# Minibinder edits at the interface with GSKIP domain-containing protein

The target was GSKIP domain-containing protein.

Target sequence: MEVDFQPEDSSSFKESIELGDVKDMRLEAEAVVSDVLFAVSEMYVSHSLDSALDVAYINVETRESNRYCLELTEAGLRVVGYGFDQVNEDLSTPYHETVYSLLDTLSPGYRQAFGNALLQRLERLKQTGH

Starting binder sequence: SSSYSPEEKSELREAINEVRDMFIKEIEGLSPEAKREVVRRYFEMLSRRIERILGEPLTEEEKRAIREFLEPLQ

Predicted structure:
């Protein structure tokens, strides 16, 4: 197993280096949040739910004001709750390989924000001639 | 003269969202090698649709914007 280094938190960074062979899902979860935060109302890695090296939890509020708790493992991401810091195995969804695929199913506003970002960038390029 | 018309914006938005939706569905679960081919195909597809809407070839900066839009989604 290859560890993907994401040097944002020095204590997490040091822990990942010393483990070497184990993927730290907390670090992966922070990277996931960073990638899509611009397109949701709120998103952060849960500090209340017990994470481990092989599982992390992410709370997200979409632009539609819907709240979810996501589980991230090597199998991917899935909804495990319909509120922050909530886990109910009976309500869990199938895994998605990426956060993009999952959020597309949950949030029209997320989908629109991503598409609008490209349009805005193309428009800025036309206006500046760069 | 330096912004898209409302009609162009509407057509661009529709094309970008449609291609993105198709891309995400097709790319999930593929091997890294197969994903690279899908990225190439969708880059070409989206680029051609945008060129058709705008009526002119894309600049290198516009091509980079399209690539940077698709590559994180894989």
């Amino acid at each position: 197993m290859e560890v993907d280094f994401q040097p944002e938190d020095s204590s997490s960074f040091k822990e990942s280096i010393e483990l070497g062979d184990v993927k730290d899902m907390r670090l992966e979860a922070e990277a996931v949040v960073s990638d899509v935060l611009f397109a949701v109302s709120e998103m952060y890695v849960s500090h209340s739910l017990d994470s481990a090296l092989d599982v992390a939890y992410i709370n997200v509020e979409t632009r539609e004001s819907n709240r979810y708790c996501l589980e991230l493992t090597e199998a991917g991401l899935r909804v495990v709750g319909y509120g922050f810091d909530q886990v109910n195995e009976d309500l869990s969804t199938p895994y998605h390989e990426t956060v993009y695929s999952l959020l597309d199913t949950l949030s029209p506003g997320y989908r629109q924000a991503f598409g609008n970002a490209l349009l805005q960038r193309l428009e800025r390029l036309k206006q500046t001639g760069h | 003269s330096s912004s898209y018309s409302p009609e162009e914006k509407s057509e661009l938005r529709e094309a970008i969202n449609e291609v993105r939706d198709m891309f995400i569905k097709e790319i999930e679960g593929l091997s890294p090698e197969a994903k690279r081919e899908v990225v190439r195909r969708y880059f070409e597809m989206l680029s051609r649709r945008i060129e058709r809407i705008l009526g002119e070839p894309l600049t290198e900066e516009e091509k980079r914007a399209i690539r940077e839009f698709l590559e994180p989604l894989q």

All structures and effects on binding reported here were computed, not measured in experiments.

## The binder helices and their flanking loops

Y4E+E28S+E62Y was predicted to be highly unfavorable for binding relative to the starting binder, the first parent sequence. Binder Y4 had rested against target L119, L122, E123 and K126, binder E28 had hydrogen-bonded to target E97 and S101, and binder E62 had touched target L122. The mutant could not be placed reliably, so its contacts were unknown.

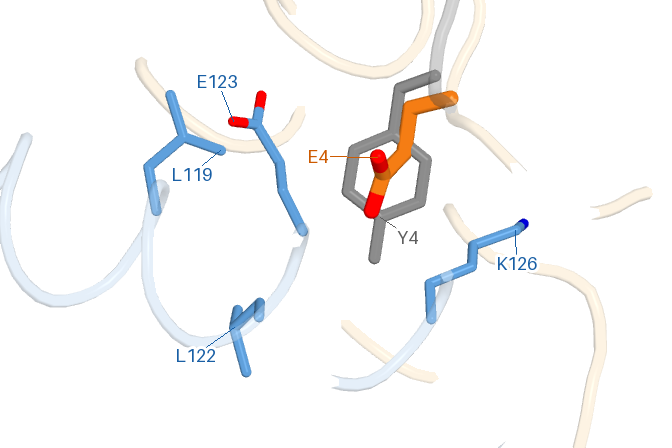
Y4E beside target L119, L122, E123 and K126, with the old side chain gray, the new one orange and target residues blue. These views use one predicted model apiece and draw its polar contacts as dashes; only those that persist from model to model count as bonds in the text.

The binder next received L12A+I16M+E56F+F69V, and predicted binding declined steeply. Binder L12, I16 and F69 had covered a hydrophobic patch formed by target F114, G115, L118 and L119, while E56 was peripheral. No dependable complex emerged, although smaller side chains at 12 and 69 may have left that patch poorly filled.

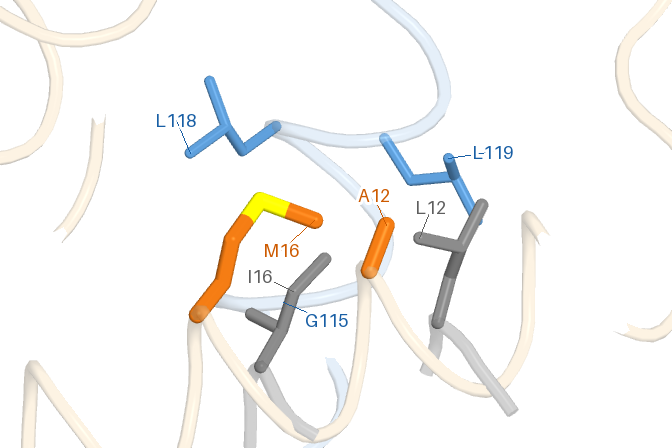
I16M and L12A beside target G115, L118 and L119.

The L12F+G29K+R64W+A65R mutant was expected to bind far less avidly than the parent sequence. Its placement was also uncertain. The backbone of binder G29 had hydrogen-bonded to target E97, and binder A65 had lain against target R121, where another arginine might cause crowding and repulsion.

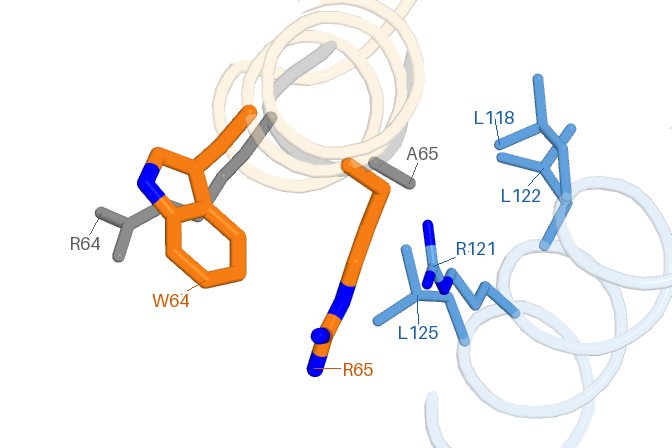
A65R and R64W near target L118, R121, L122 and L125.

## Binder helix 1 and its surroundings

D21Q was predicted to be favorable for binding and entered the parent sequence. Binder D21 had formed a salt bridge with target R111 but sat near the negative charge of target D104. Glutamine still lay against R111, so removing the repulsion while keeping that contact probably outweighed the lost salt bridge.

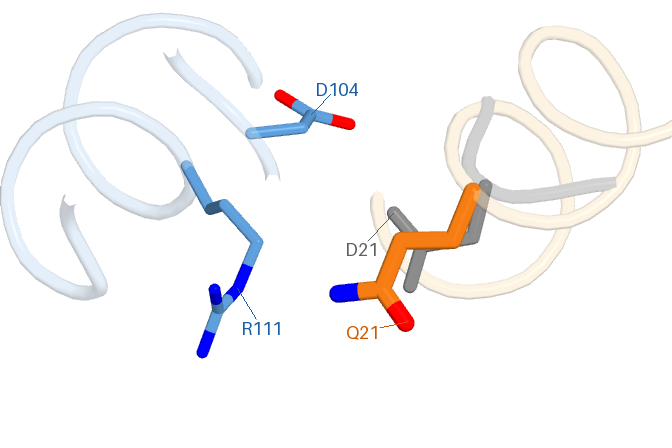
D21Q beside target D104 and R111.

With K9A+I24V+E68V, modelled binding declined. The salt bridges from binder K9 to target E123 and from binder E68 to target R121 disappeared, and the smaller V24 kept target S101 but lost Y100. Any of these losses could have contributed.

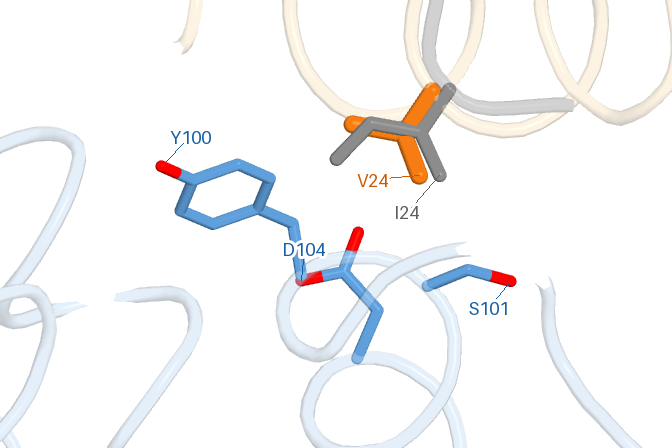
I24V near target Y100, S101 and D104.

The N17I+R20Q+F69H mutant was expected to bind more avidly than the parent sequence, and replaced it. Binder I17 settled against target R111 and Q112, where asparagine had made little contact. Binder Q20 traded a salt bridge with target D104 and contact with F114 for hydrogen bonds to the target backbone at R111 and G115. Binder H69 stayed on target F114 and L118. No single edit could be credited.

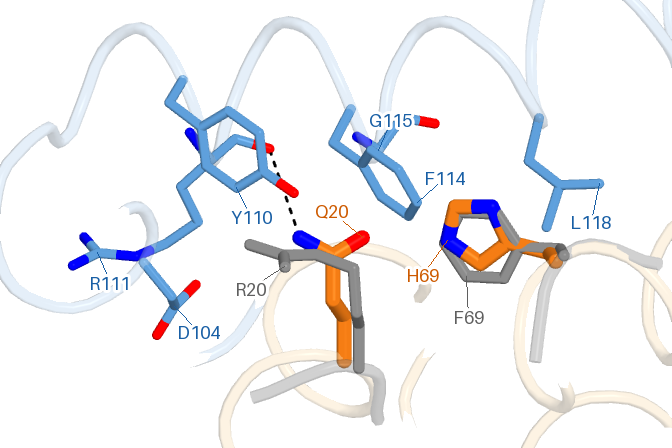
R20Q and F69H among target D104, R111, F114, G115 and L118.

K9M+L12V+Q21N+E62G was computed to be strongly unfavorable for binding. Binder M9 and V12 both touched target L119, but the salt bridge to target E123 was gone. The shorter N21 scarcely reached target R111, and G62 largely released target L122 and L125. Binder Y4, although unedited, lost its hold on target L119 and L122, suggesting that this end of the interface had loosened.

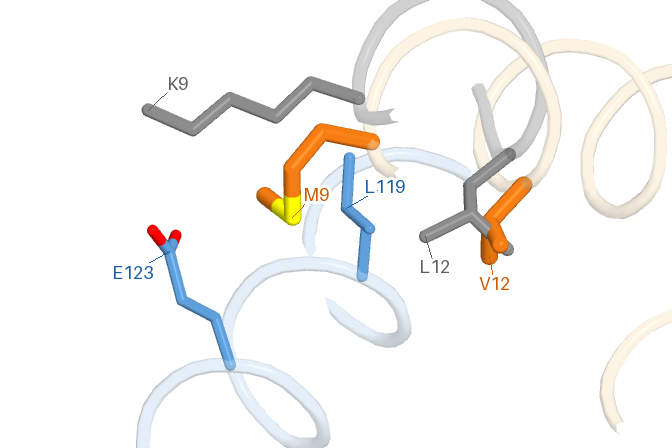
K9M and L12V beside target L119 and E123.

The edits R13K+I16V+L73F brought a decline in predicted binding. Binder K13 lacked arginine's hydrogen bond to target N116, and neither K13 nor V16 retained close contact with target L119. Binder F73 kept leucine's partners, target Y100 and F114, making the helix 1 losses the likelier cause.

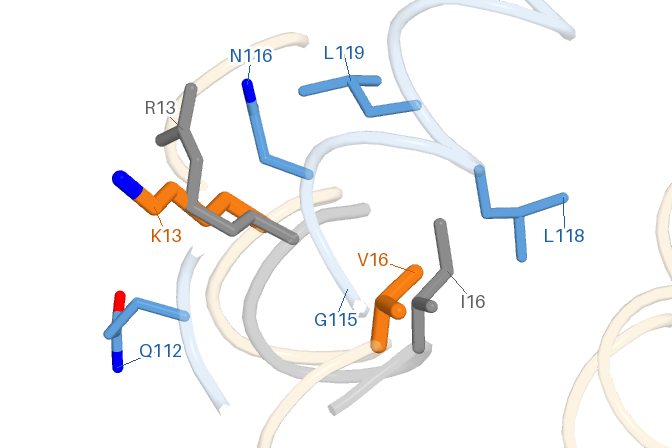
I16V and R13K near target Q112, G115, N116, L118 and L119.

## The loop facing target E97 and the adjoining helix

The E28H mutant was expected to bind much less avidly than the parent sequence. Binder E28 had hydrogen-bonded to target S101 and the backbone of target E97, despite the latter's like charge. Histidine made no lasting contact, and the backbone bond from binder G29 to target E97 also vanished. The carboxylate therefore appeared to anchor this loop.

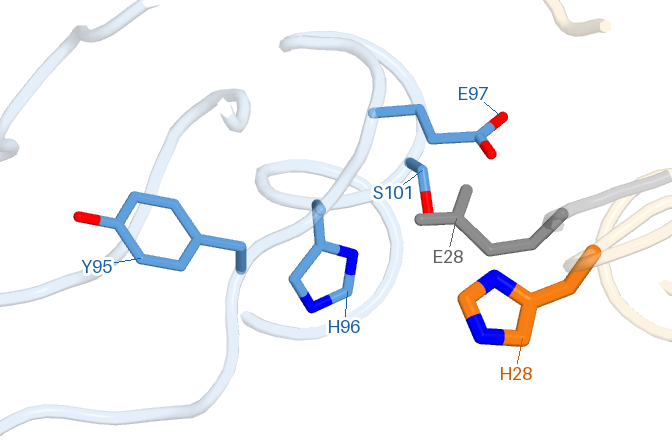
E28H near target Y95, H96, E97 and S101.

I17H+Q21D+E28Q+E68R was predicted to be very unfavorable for binding. Binder H17 gained a hydrogen bond to target N116, and D21 regained its salt bridge with target R111. However, binder Q28 lost the loop contacts despite its similar size to glutamate, and the charge reversal at binder 68 removed the salt bridge with target R121.

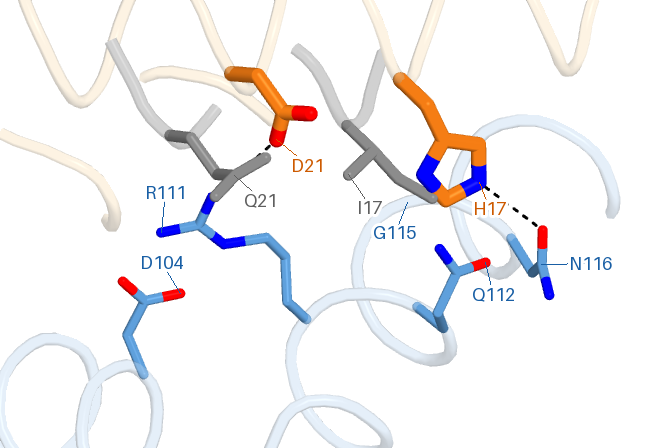
I17H and Q21D near target D104, R111, Q112, G115 and N116.

When R13M+E28H+I66M was introduced, computed binding declined. Binder M13 spread across target Q112, G115, N116 and L119 without arginine's hydrogen bond, and M66 reached target L118. These contacts apparently did not offset the hydrogen bonds lost at binder positions 13, 20 and 28. Why the decline was milder than with E28H alone remained uncertain.

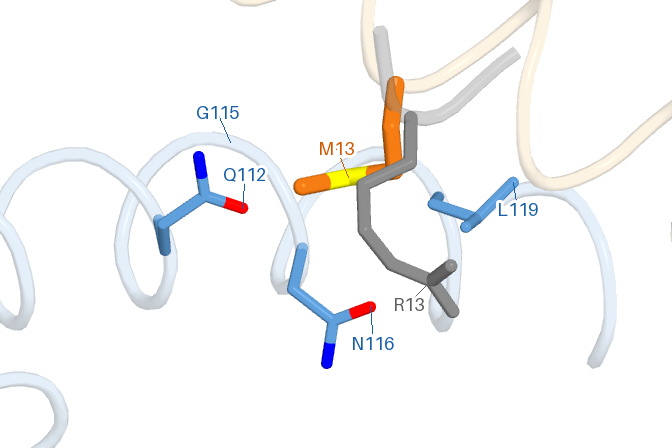
R13M beside target Q112, G115, N116 and L119.

The K9E+I24M+E28D+L73M mutant was expected to bind about as well as the parent sequence, which was retained. Binder D28 lost target S101 but kept the bond to the E97 backbone, consistent with a preference for a carboxylate. Binder M24 added target Y100, M73 kept leucine's contacts, and binder E56 and E62 formed salt bridges with target K126. These gains may have balanced the repulsion between binder E9 and target E123.

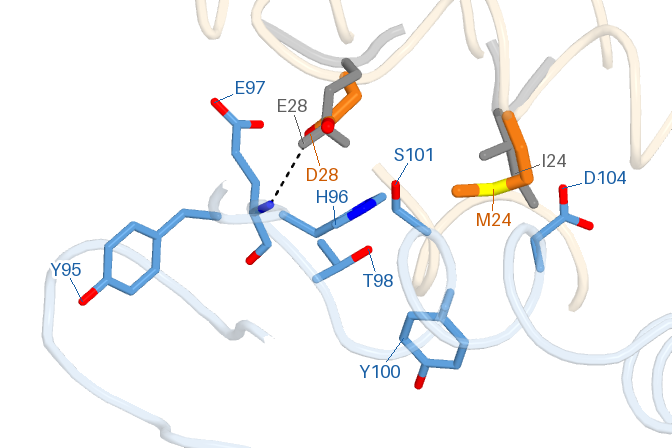
E28D and I24M near target E97, Y100, S101 and D104.

## Binder helix 3 and its neighbors

Y4W+I66Y+H69I was predicted to be highly unfavorable for binding. The edits enlarged binder residues facing target L122 and L118 and removed the ring lying on target F114 and L118. Crowding was plausible, but there was no trustworthy structure in which to check it.

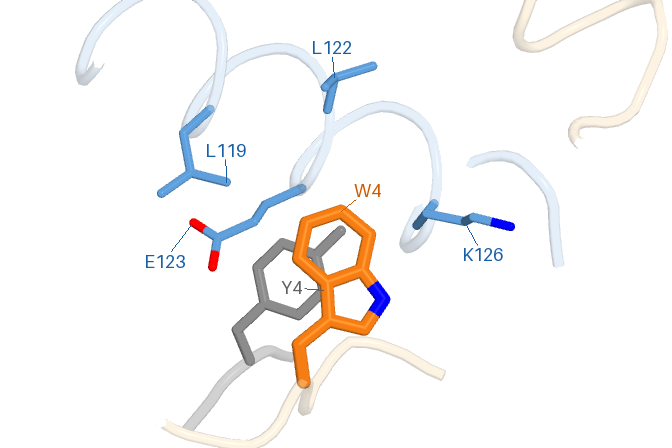
Y4W beside target L119, L122, E123 and K126.

The binder was given I50Y+E61W+A65L, and modelled binding fell. All three larger side chains gained target contacts: Y50 with L122, W61 with H130, and L65 with L122 and L125. Binder Y4, however, lost its hydrogen bond to the target L122 backbone, so the added bulk may have disturbed an existing fit.

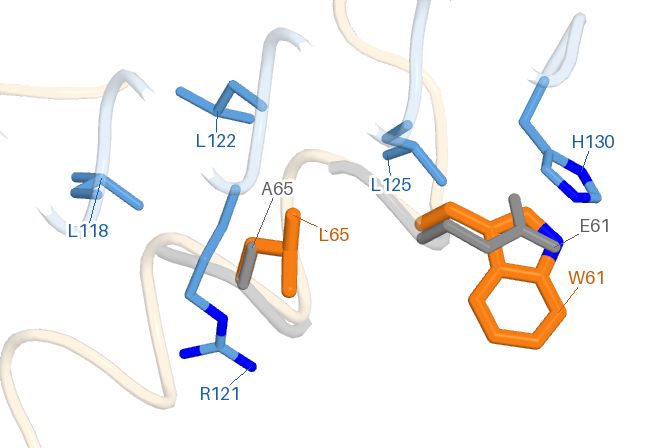
A65L and E61W near target L118, R121, L122, L125 and H130.

The S2P+L12I+H69F mutant was expected to bind less avidly than the parent sequence. Binder P2 remained peripheral, I12 kept target L119, and the restored F69 added target G115. Binder Q20 lost its bond to the target R111 backbone, but the contacts did not clearly explain the decline.

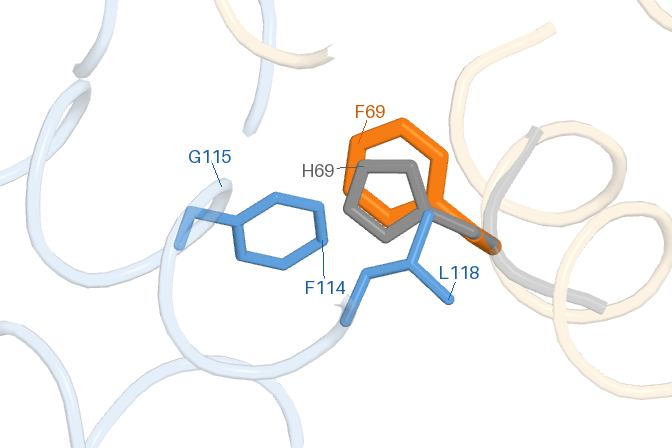
H69F beside target F114, G115 and L118.

## The interface rim and binder helix 2

E62S was predicted to be neutral for binding and was not adopted at this step. Serine only grazed target L122 and L125, against which glutamate had rested, suggesting that those contacts contributed little.

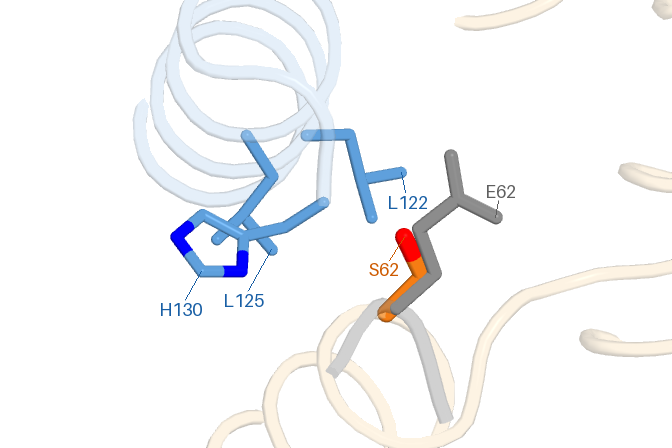
E62S near target L122, L125 and H130.

With S2P+S3G+I24L+E62S, predicted binding improved, and the mutant became the parent sequence. Binder L24 reached target Y100 as well as S101 and D104. Binder P2 and G3 made little contact themselves, but S1 now met target Q127 and Y4 gained a backbone hydrogen bond to target E123, while binder Q20 lost its bonds to the target backbone. Because E62S alone had been neutral, the gain probably arose at position 24, the N-terminus or both.

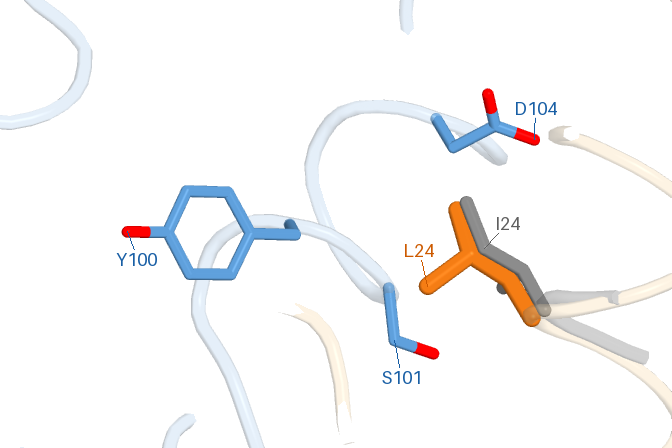
I24L beside target Y100, S101 and D104.

The P2W+K35H+E68W+L73F mutant was expected to bind far less avidly than the parent sequence. Binder positions 35 and 68 lost their salt bridges to target E97 and R121, although W68 still leaned on the latter. Binder F73 exchanged target F114 for T98, and binder S1 left target Q127. The aromatic side chains seemed to be poor substitutes for these interactions.

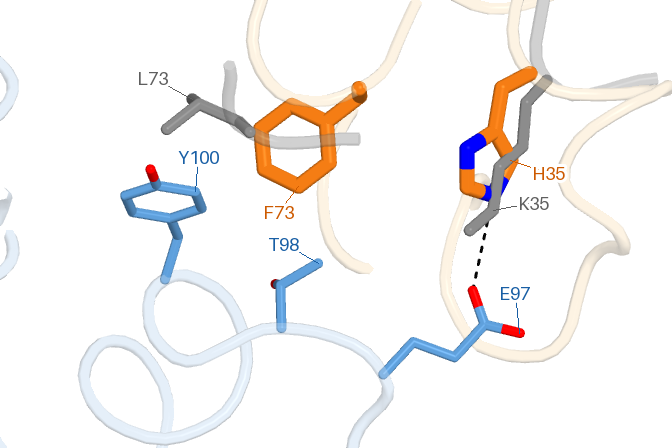
L73F and K35H near target E97, T98 and Y100, with the old binder overlaid on the new pose.

Y42N was computed to be neutral for binding and was not kept. Neither residue at this binder helix 2 position made persistent contact with the target, which probably explained the result.

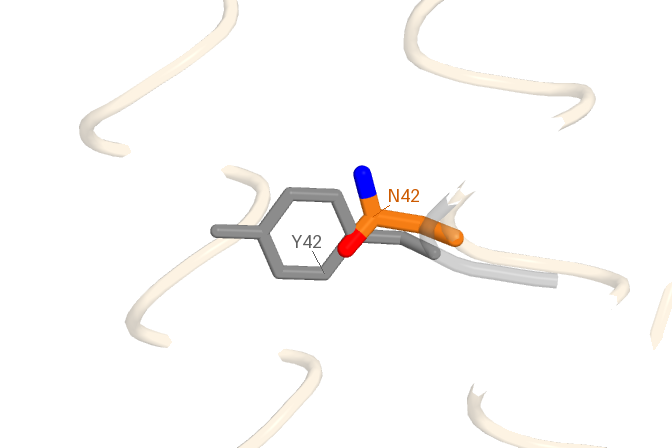
Y42N, with no target residue close enough to be drawn.

## The interface as a whole

The best design carried S2P+S3G+N17I+R20Q+D21Q+I24L+E62S+F69H. Its interface was modelled with confidence, and it was predicted to bind far better than the starting binder.

Final binder sequence: SPGYSPEEKSELREAIIEVQQMFLKEIEGLSPEAKREVVRRYFEMLSRRIERILGEPLTEESKRAIREHLEPLQ

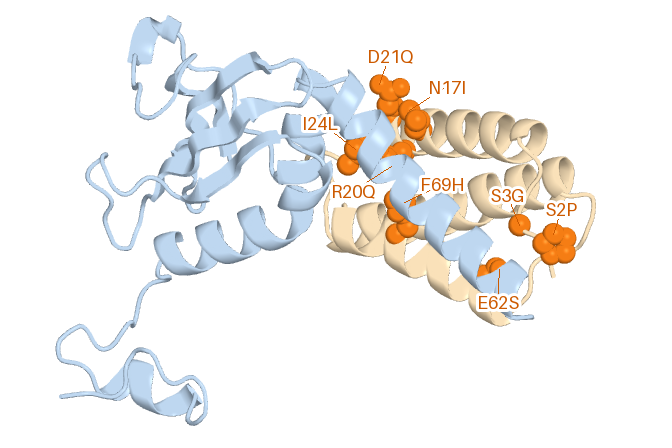
The final complex, with the target pale blue, the binder pale orange and side chains that differ from the start as orange spheres.

The predictions favored a close fit over target F114, L118, L119 and L122, supplied by tyrosine at binder position 4, aliphatic side chains at L12, I16 and I66, and histidine at 69. Along helix 1, they favored isoleucine at 17 against target R111 and Q112, neutral glutamine at 21 near target D104 and R111, and leucine at 24, which joined binder L73 on target Y100.

Around that core, the preferred designs kept a carboxylate at binder 28, followed by G29, to hold target E97. They also kept the hydrogen bond from binder R13 to target N116, and salt bridges from binder K9, K35 and E68 to target E123, E97 and R121, respectively. Among these preferences, only those at 21 and 28 were supported by single edits; the rest were inferred from combinations.

The predictions argued against removing the carboxylate at 28, placing aspartate at 21, shrinking the core side chains, or giving up several salt bridges together. Adding bulky aromatic residues also accompanied weaker predicted binding, even when it created new contacts.